Substitution series for a minibinder against PTS sugar transporter subunit IIA

The binder covers a surface of PTS sugar transporter subunit IIA from Leptotrichiaceae where a helix bearing several nonpolar side chains lies beside loops of mixed aromatic, aliphatic and charged residues. The binder has 88 residues and meets this surface with its third and fourth helices and the loop between them. All structures and outcomes here come from computed predictions of the interface, and no affinity has been measured.

Target sequence: MFNEKNVRCIKRVFNWEAAIKEAAQPLINNGDIADIYVEKIIENTKKMGFYMVLDDYIAMPHARPEDGVKNTSIAFLKLNEAVNFGTEKVYLIFLVAAKDANTHIDILKGLMFIFQNEELKKKLIEAKTKEELLEILKGVDVK

Starting binder sequence: QRTDAEIEEVGRELKEENPNFDLEKHERAAEKMRGLPEEKRQEFLRFAKIALRMVRSAKAVYSGEDFQKFADAIYELVEEEQEEVLSQ

Each mutant is made from, and compared with, the parent sequence, meaning the best design up to that point. Substitutions are always in the binder.

1. S63W replaces a loop serine that has no steady contact with the target. Predicted affinity is about the same, and the parent sequence is kept. The tryptophan rests against target R64, which also gains a backbone hydrogen bond from binder V61 and a salt bridge with binder D66. These added contacts bring no evident benefit.

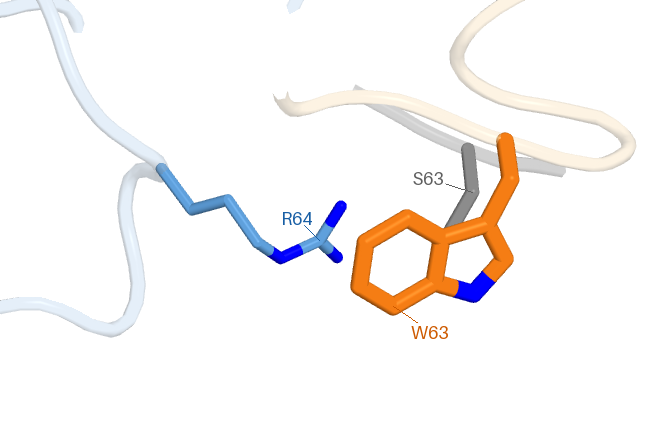
S63W beside target R64, with the old side chain in gray, the new one in orange and the target residue in blue. Dashes in these pictures mark polar contacts in a single prediction; the text counts only contacts that most of the models share.

2. M54W, A60I and V61Y enlarge three residues of helix 3. M54 lies against target L54, M60, L108 and M112, A60 against Y51, and V61 against Y51, H62 and A63. Computed binding goes down. The new side chains reach target F115, M48 and R64, respectively, but binder S57 loses its hydrogen bonds to target Y51 and H62. The combined bulk may push the serine away from its partners.

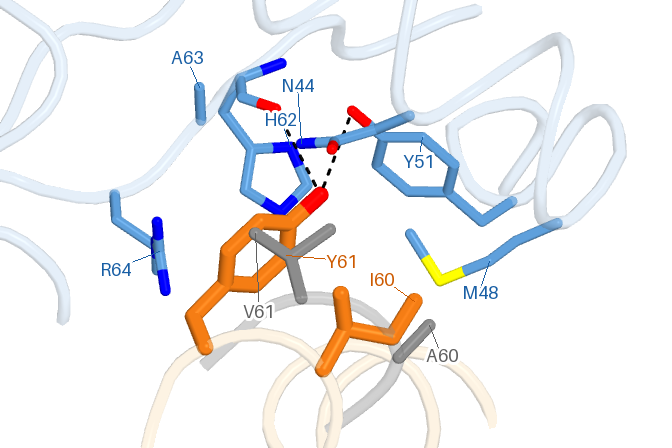
V61Y and A60I with target M48, Y51, H62, A63 and R64.

3. L77V shortens a helix 4 leucine that touches target K109. Predicted affinity rises sharply, and this mutant becomes the parent sequence. The valine meets target I105 and M112 as well as K109, while binder R46 gains contact with target Q116 and binder M54 with target L111. The backbone hydrogen bond from binder S57 to target H62 is lost. In this background, the smaller side chain probably lets the helices settle closer together.

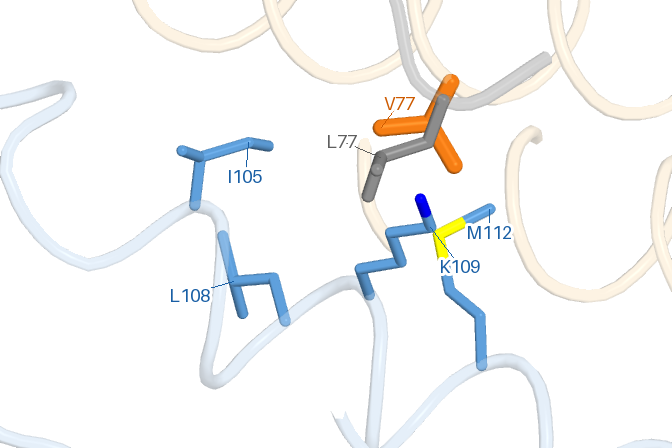
L77V among target I105, L108, K109 and M112.

4. V77M puts a longer, flexible side chain in place of the valine that contacts target I105, K109 and M112. The mutant is expected to be a weaker binder, so valine stays. Methionine keeps K109 and M112 but misses I105, and binder R46 and I50 lose target Q116, although R46 forms a salt bridge with target E118. With these neighbours, the extra length seems to disturb the fit.

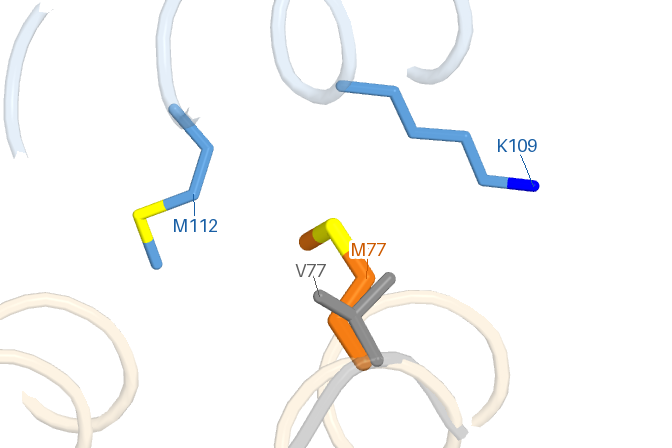
V77M near target K109 and M112, with the old binder laid onto the new pose.

5. I50Y, S57K and Y62P are made together. I50 contacts target D55, M112, F115 and Q116, S57 hydrogen-bonds to the backbone of target Y51, and Y62 touches target R64, P65 and A101. Computed binding goes down steeply. The binder shifts on the target, the lysine lacks the serine's hydrogen bond, and the proline only grazes target M48. Losing that bond and the aromatic loop contact could both contribute.

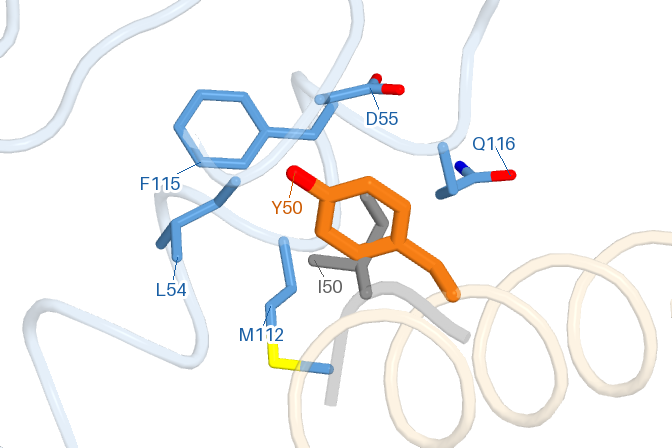
I50Y with target L54, D55, M112, F115 and Q116.

6. M54I, A60R and V61S alter helix 3, where M54 sits among target L54, L108, L111, M112 and F115, A60 meets Y51, and V61 meets Y51, H62 and A63. Predicted affinity falls a long way. Isoleucine retains only target L54 and M112. The arginine hydrogen-bonds to the backbone of target M48 and the serine to H62, but these polar contacts apparently cannot make up for the lost nonpolar packing.

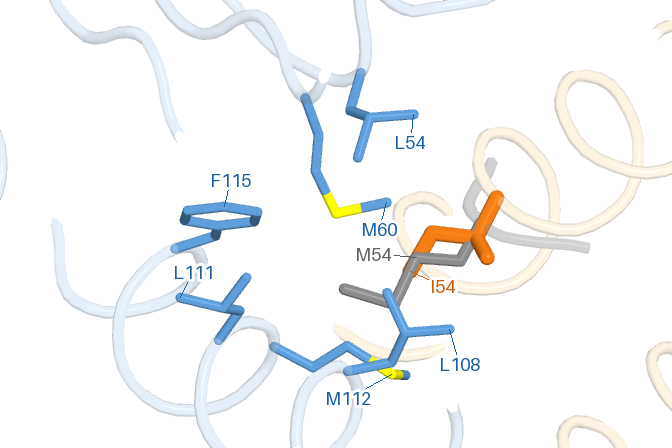
M54I with target L54, M60, L108, L111, M112 and F115.

7. F70I removes a helix 4 aromatic ring that lies against target H104 and L108. Computed binding is essentially unchanged, and F70 is retained. Isoleucine contacts target A101, H104 and I105, while binder Y62 gives up A101 and binder V77 gives up I105. The contacts appear to be redistributed with little net effect.

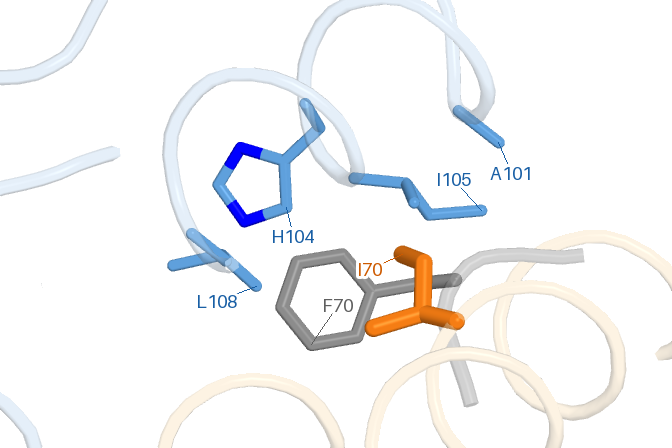
F70I beside target A101, H104, I105 and L108.

8. E81K reverses the charge of a helix 4 residue that touches target F113. A weaker binder is predicted, and the substitution is set aside. The lysine finds no steady partner, and binder R46, M54 and Y62 lose target Q116, L111 and A101, respectively. The cost may lie in small adjustments across the interface more than in the charge itself.

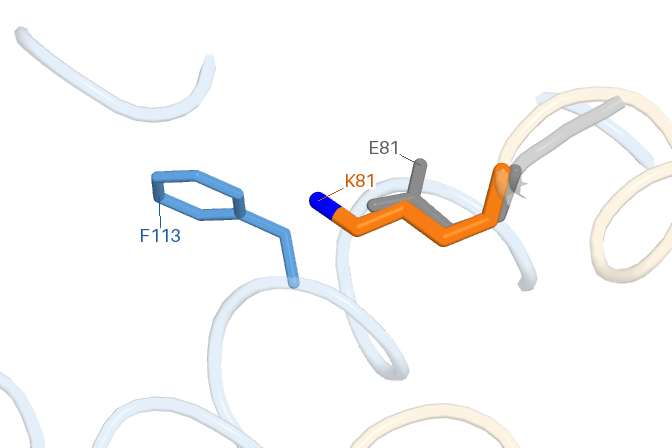
E81K and target F113.

9. S57A, A60V and D66E change the serine bonded to the backbone of target Y51, the alanine touching that tyrosine, and an aspartate that contacts target A101 near the like-charged target E66. Predicted affinity falls sharply. A57 and V60 both touch Y51, and the new glutamate pairs with target R64 while staying near target E66. The missing serine hydrogen bond is a plausible cause, though this mutant does not isolate it.

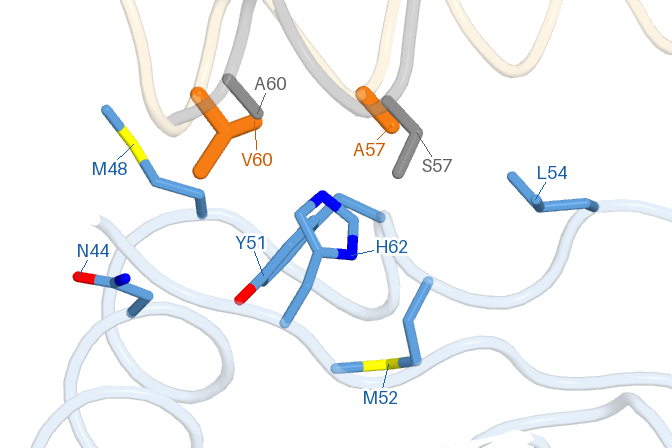
S57A and A60V with target M48, Y51, M52, L54 and H62.

10. I74M exchanges a branched helix 4 residue, in contact with target L108 and M112, for an unbranched one. Computed binding goes down. The methionine makes no lasting contact with the target, and binder M54 loses target L111. Nonpolar character alone is probably insufficient here, where the more rigid isoleucine holds its bulk against the target helix.

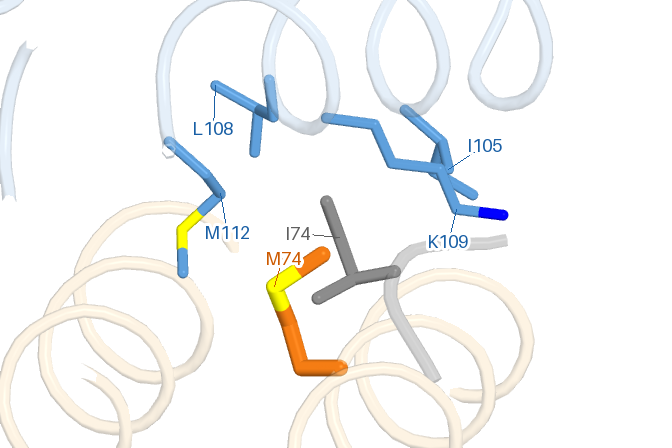
I74M with target I105, L108, K109 and M112.

11. E43D, A51E and F70M are combined. E43 and A51 only brush target Q116 and M112, respectively, while F70 meets H104 and L108. The result is expected to be a weaker binder. Neither new acidic residue engages the target steadily, and methionine touches H104 and I105. Binder F47 and I50 both lose target M112, which may outweigh new salt bridges from binder R46 and R53 to target E118 and E88.

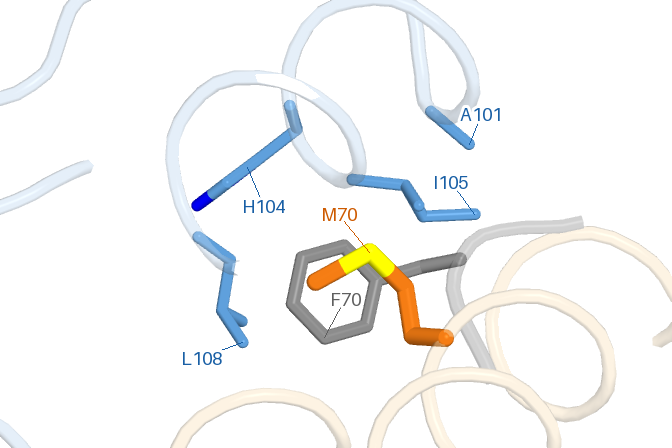
F70M near target A101, H104, I105 and L108.

12. S57A, made alone, removes the hydroxyl that hydrogen-bonds to the backbone of target Y51. There is a large fall in predicted affinity. The alanine's backbone bonds to target H62, but its methyl group cannot replace the link to Y51. Binder R46 and Y62 also lose target Q116 and A101. The serine likely anchors helix 3 by satisfying a polar backbone group of the target within the interface.

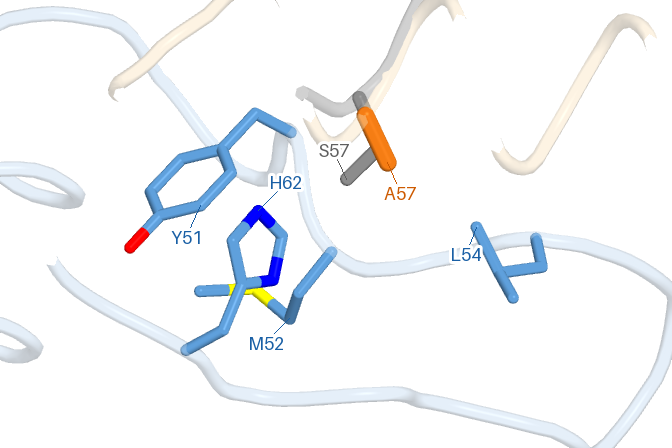
S57A with target Y51, M52, L54 and H62.

13. F47N, A73M and E81W act along the target helix, where F47 contacts M112, F113 and Q116, A73 contacts I105, and E81 contacts F113. Computed binding goes down. The methionine spans target I105, L108, K109 and M112, and the tryptophan reaches M112 and Q116, but the asparagine scarcely meets Q116. Binder R46 loses Q116 and binder I50 loses M112, suggesting that the gains on helix 4 do not offset a looser helix 3.

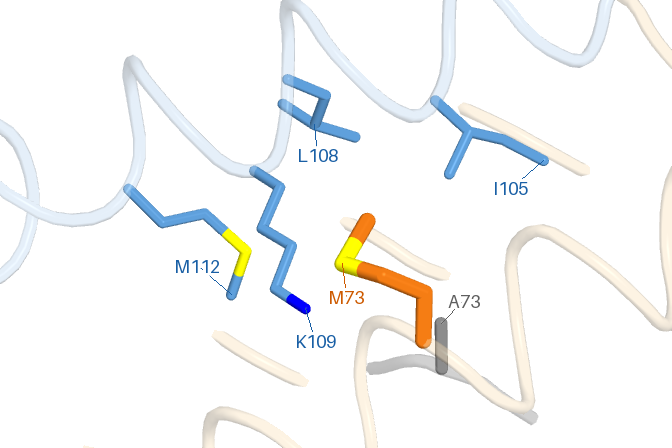
A73M with target I105, L108, K109 and M112, the old binder being laid onto the new pose.

14. F70I, V77M and E81K all lie on helix 4. F70 touches target H104 and L108, V77 touches I105, K109 and M112, and E81 touches F113. Predicted affinity rises, and all three pass into the parent sequence. I70 meets target A101, H104 and I105, M77 keeps K109 and M112, and K81 hydrogen-bonds to Q116. Singly, these substitutions are neutral or unfavorable, so the gain depends on combining them. Possibly I70 covers the I105 contact that M77 gives up, while K81 takes over Q116 from binder R46 and I50.

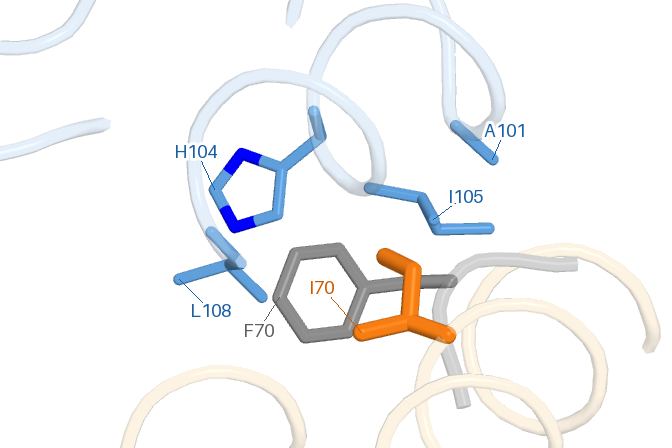
F70I among target A101, H104, I105 and L108.

15. F47N, V61L and Y62T affect both ends of the interface. F47 rests on target M112 and Q116, and Y62 on P65 and H104. V61 contacts target Y51, H62, A63 and R64, with a backbone hydrogen bond to the last. The mutant is expected to be a much weaker binder. Asparagine hydrogen-bonds to Q116 but leaves M112, leucine loses R64, and threonine has no steady partner. Binder K81 also loses its bond to Q116. Removing two aromatic rings probably accounts for part of the loss.

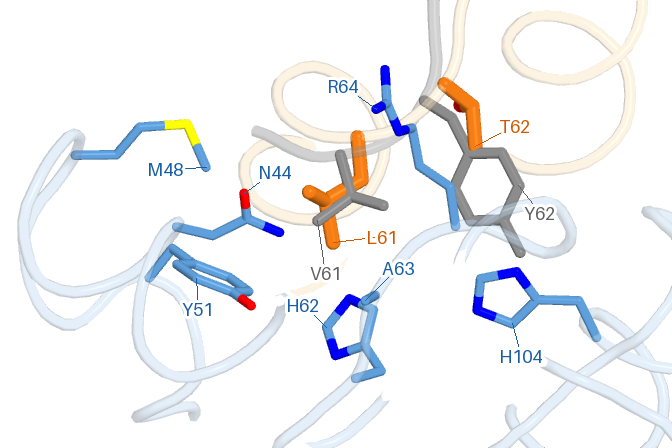
V61L and Y62T with target Y51, H62, A63, R64 and H104.

16. R53L replaces a helix 3 arginine that leans on target L54. Computed binding holds about level, and the parent sequence keeps R53. Leucine touches the same target residue, which suggests that the arginine contributes through its aliphatic stem and that its charge matters little.

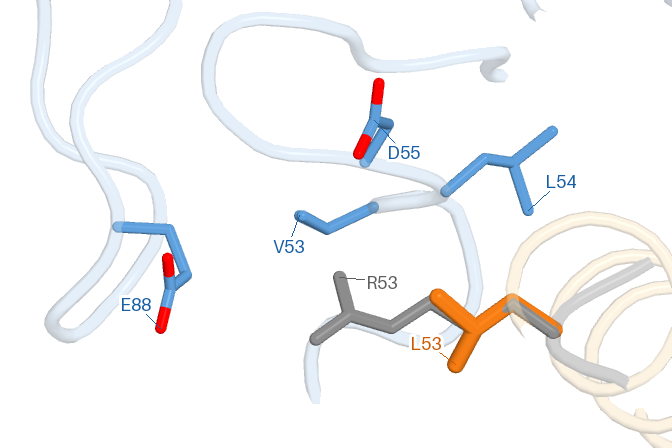
R53L near target V53, L54, D55 and E88.

17. A60L, K69N and I70V are introduced where A60 contacts target M48 and Y51, K69 contacts A101, and I70 contacts A101, H104 and I105. Predicted affinity falls, leaving the parent sequence in place. Leucine and valine keep the same partners, while asparagine leaves A101 and only skims I105. The contacts change little and do not clearly explain the result.

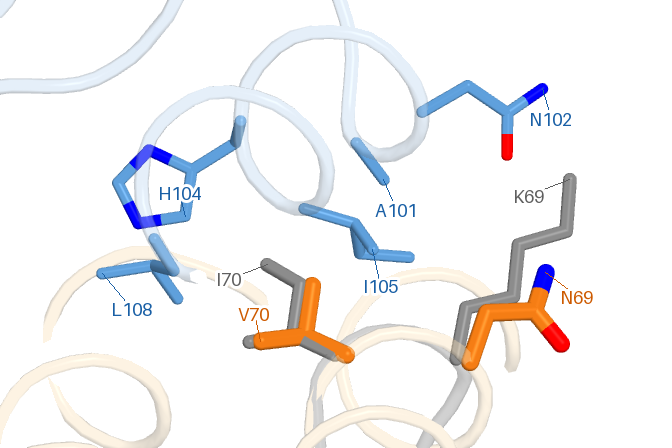
I70V and K69N with target A101, N102, H104, I105 and L108.

The best design overall is mutant 14, which differs from the start by F70I, L77M and E81K. Its predicted affinity is far higher than that of the starting binder, and its interface is modelled with confidence.

Final binder sequence: QRTDAEIEEVGRELKEENPNFDLEKHERAAEKMRGLPEEKRQEFLRFAKIALRMVRSAKAVYSGEDFQKIADAIYEMVEEKQEEVLSQ

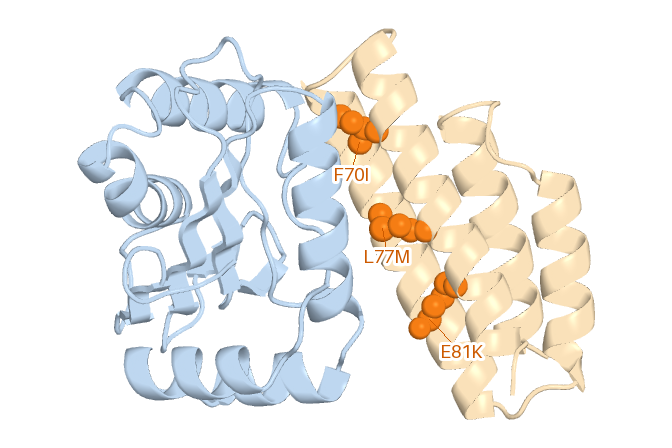
The whole final complex, with the target in pale blue, the binder in pale orange and the side chains that differ from the start as orange spheres.

Against the target's loops, the predictions favor serine at binder position 57, small and able to hydrogen-bond to the backbone of target Y51. Every mutant that replaces it fares far worse. Nearby they favor compact A60 and V61 and aromatic Y62, although these are tested only in combinations. Binder F47, I50 and M54 supply large nonpolar side chains for the patch formed by target L54, L108, M112 and F115, again on evidence from combined substitutions. Binder positions 53 and 63 tolerate the replacements tried.

On helix 4, the predictions favor isoleucine at 74, against target L108, and a matched set at 70, 77 and 81. Valine suits position 77 alongside F70 and E81, but the preferred set is I70, M77 and K81, which runs along the target helix from A101 to Q116. The models argue against losing the serine hydroxyl, crowding its neighbours with bulky residues, and trading nonpolar contacts for polar ones, even when new hydrogen bonds or salt bridges appear.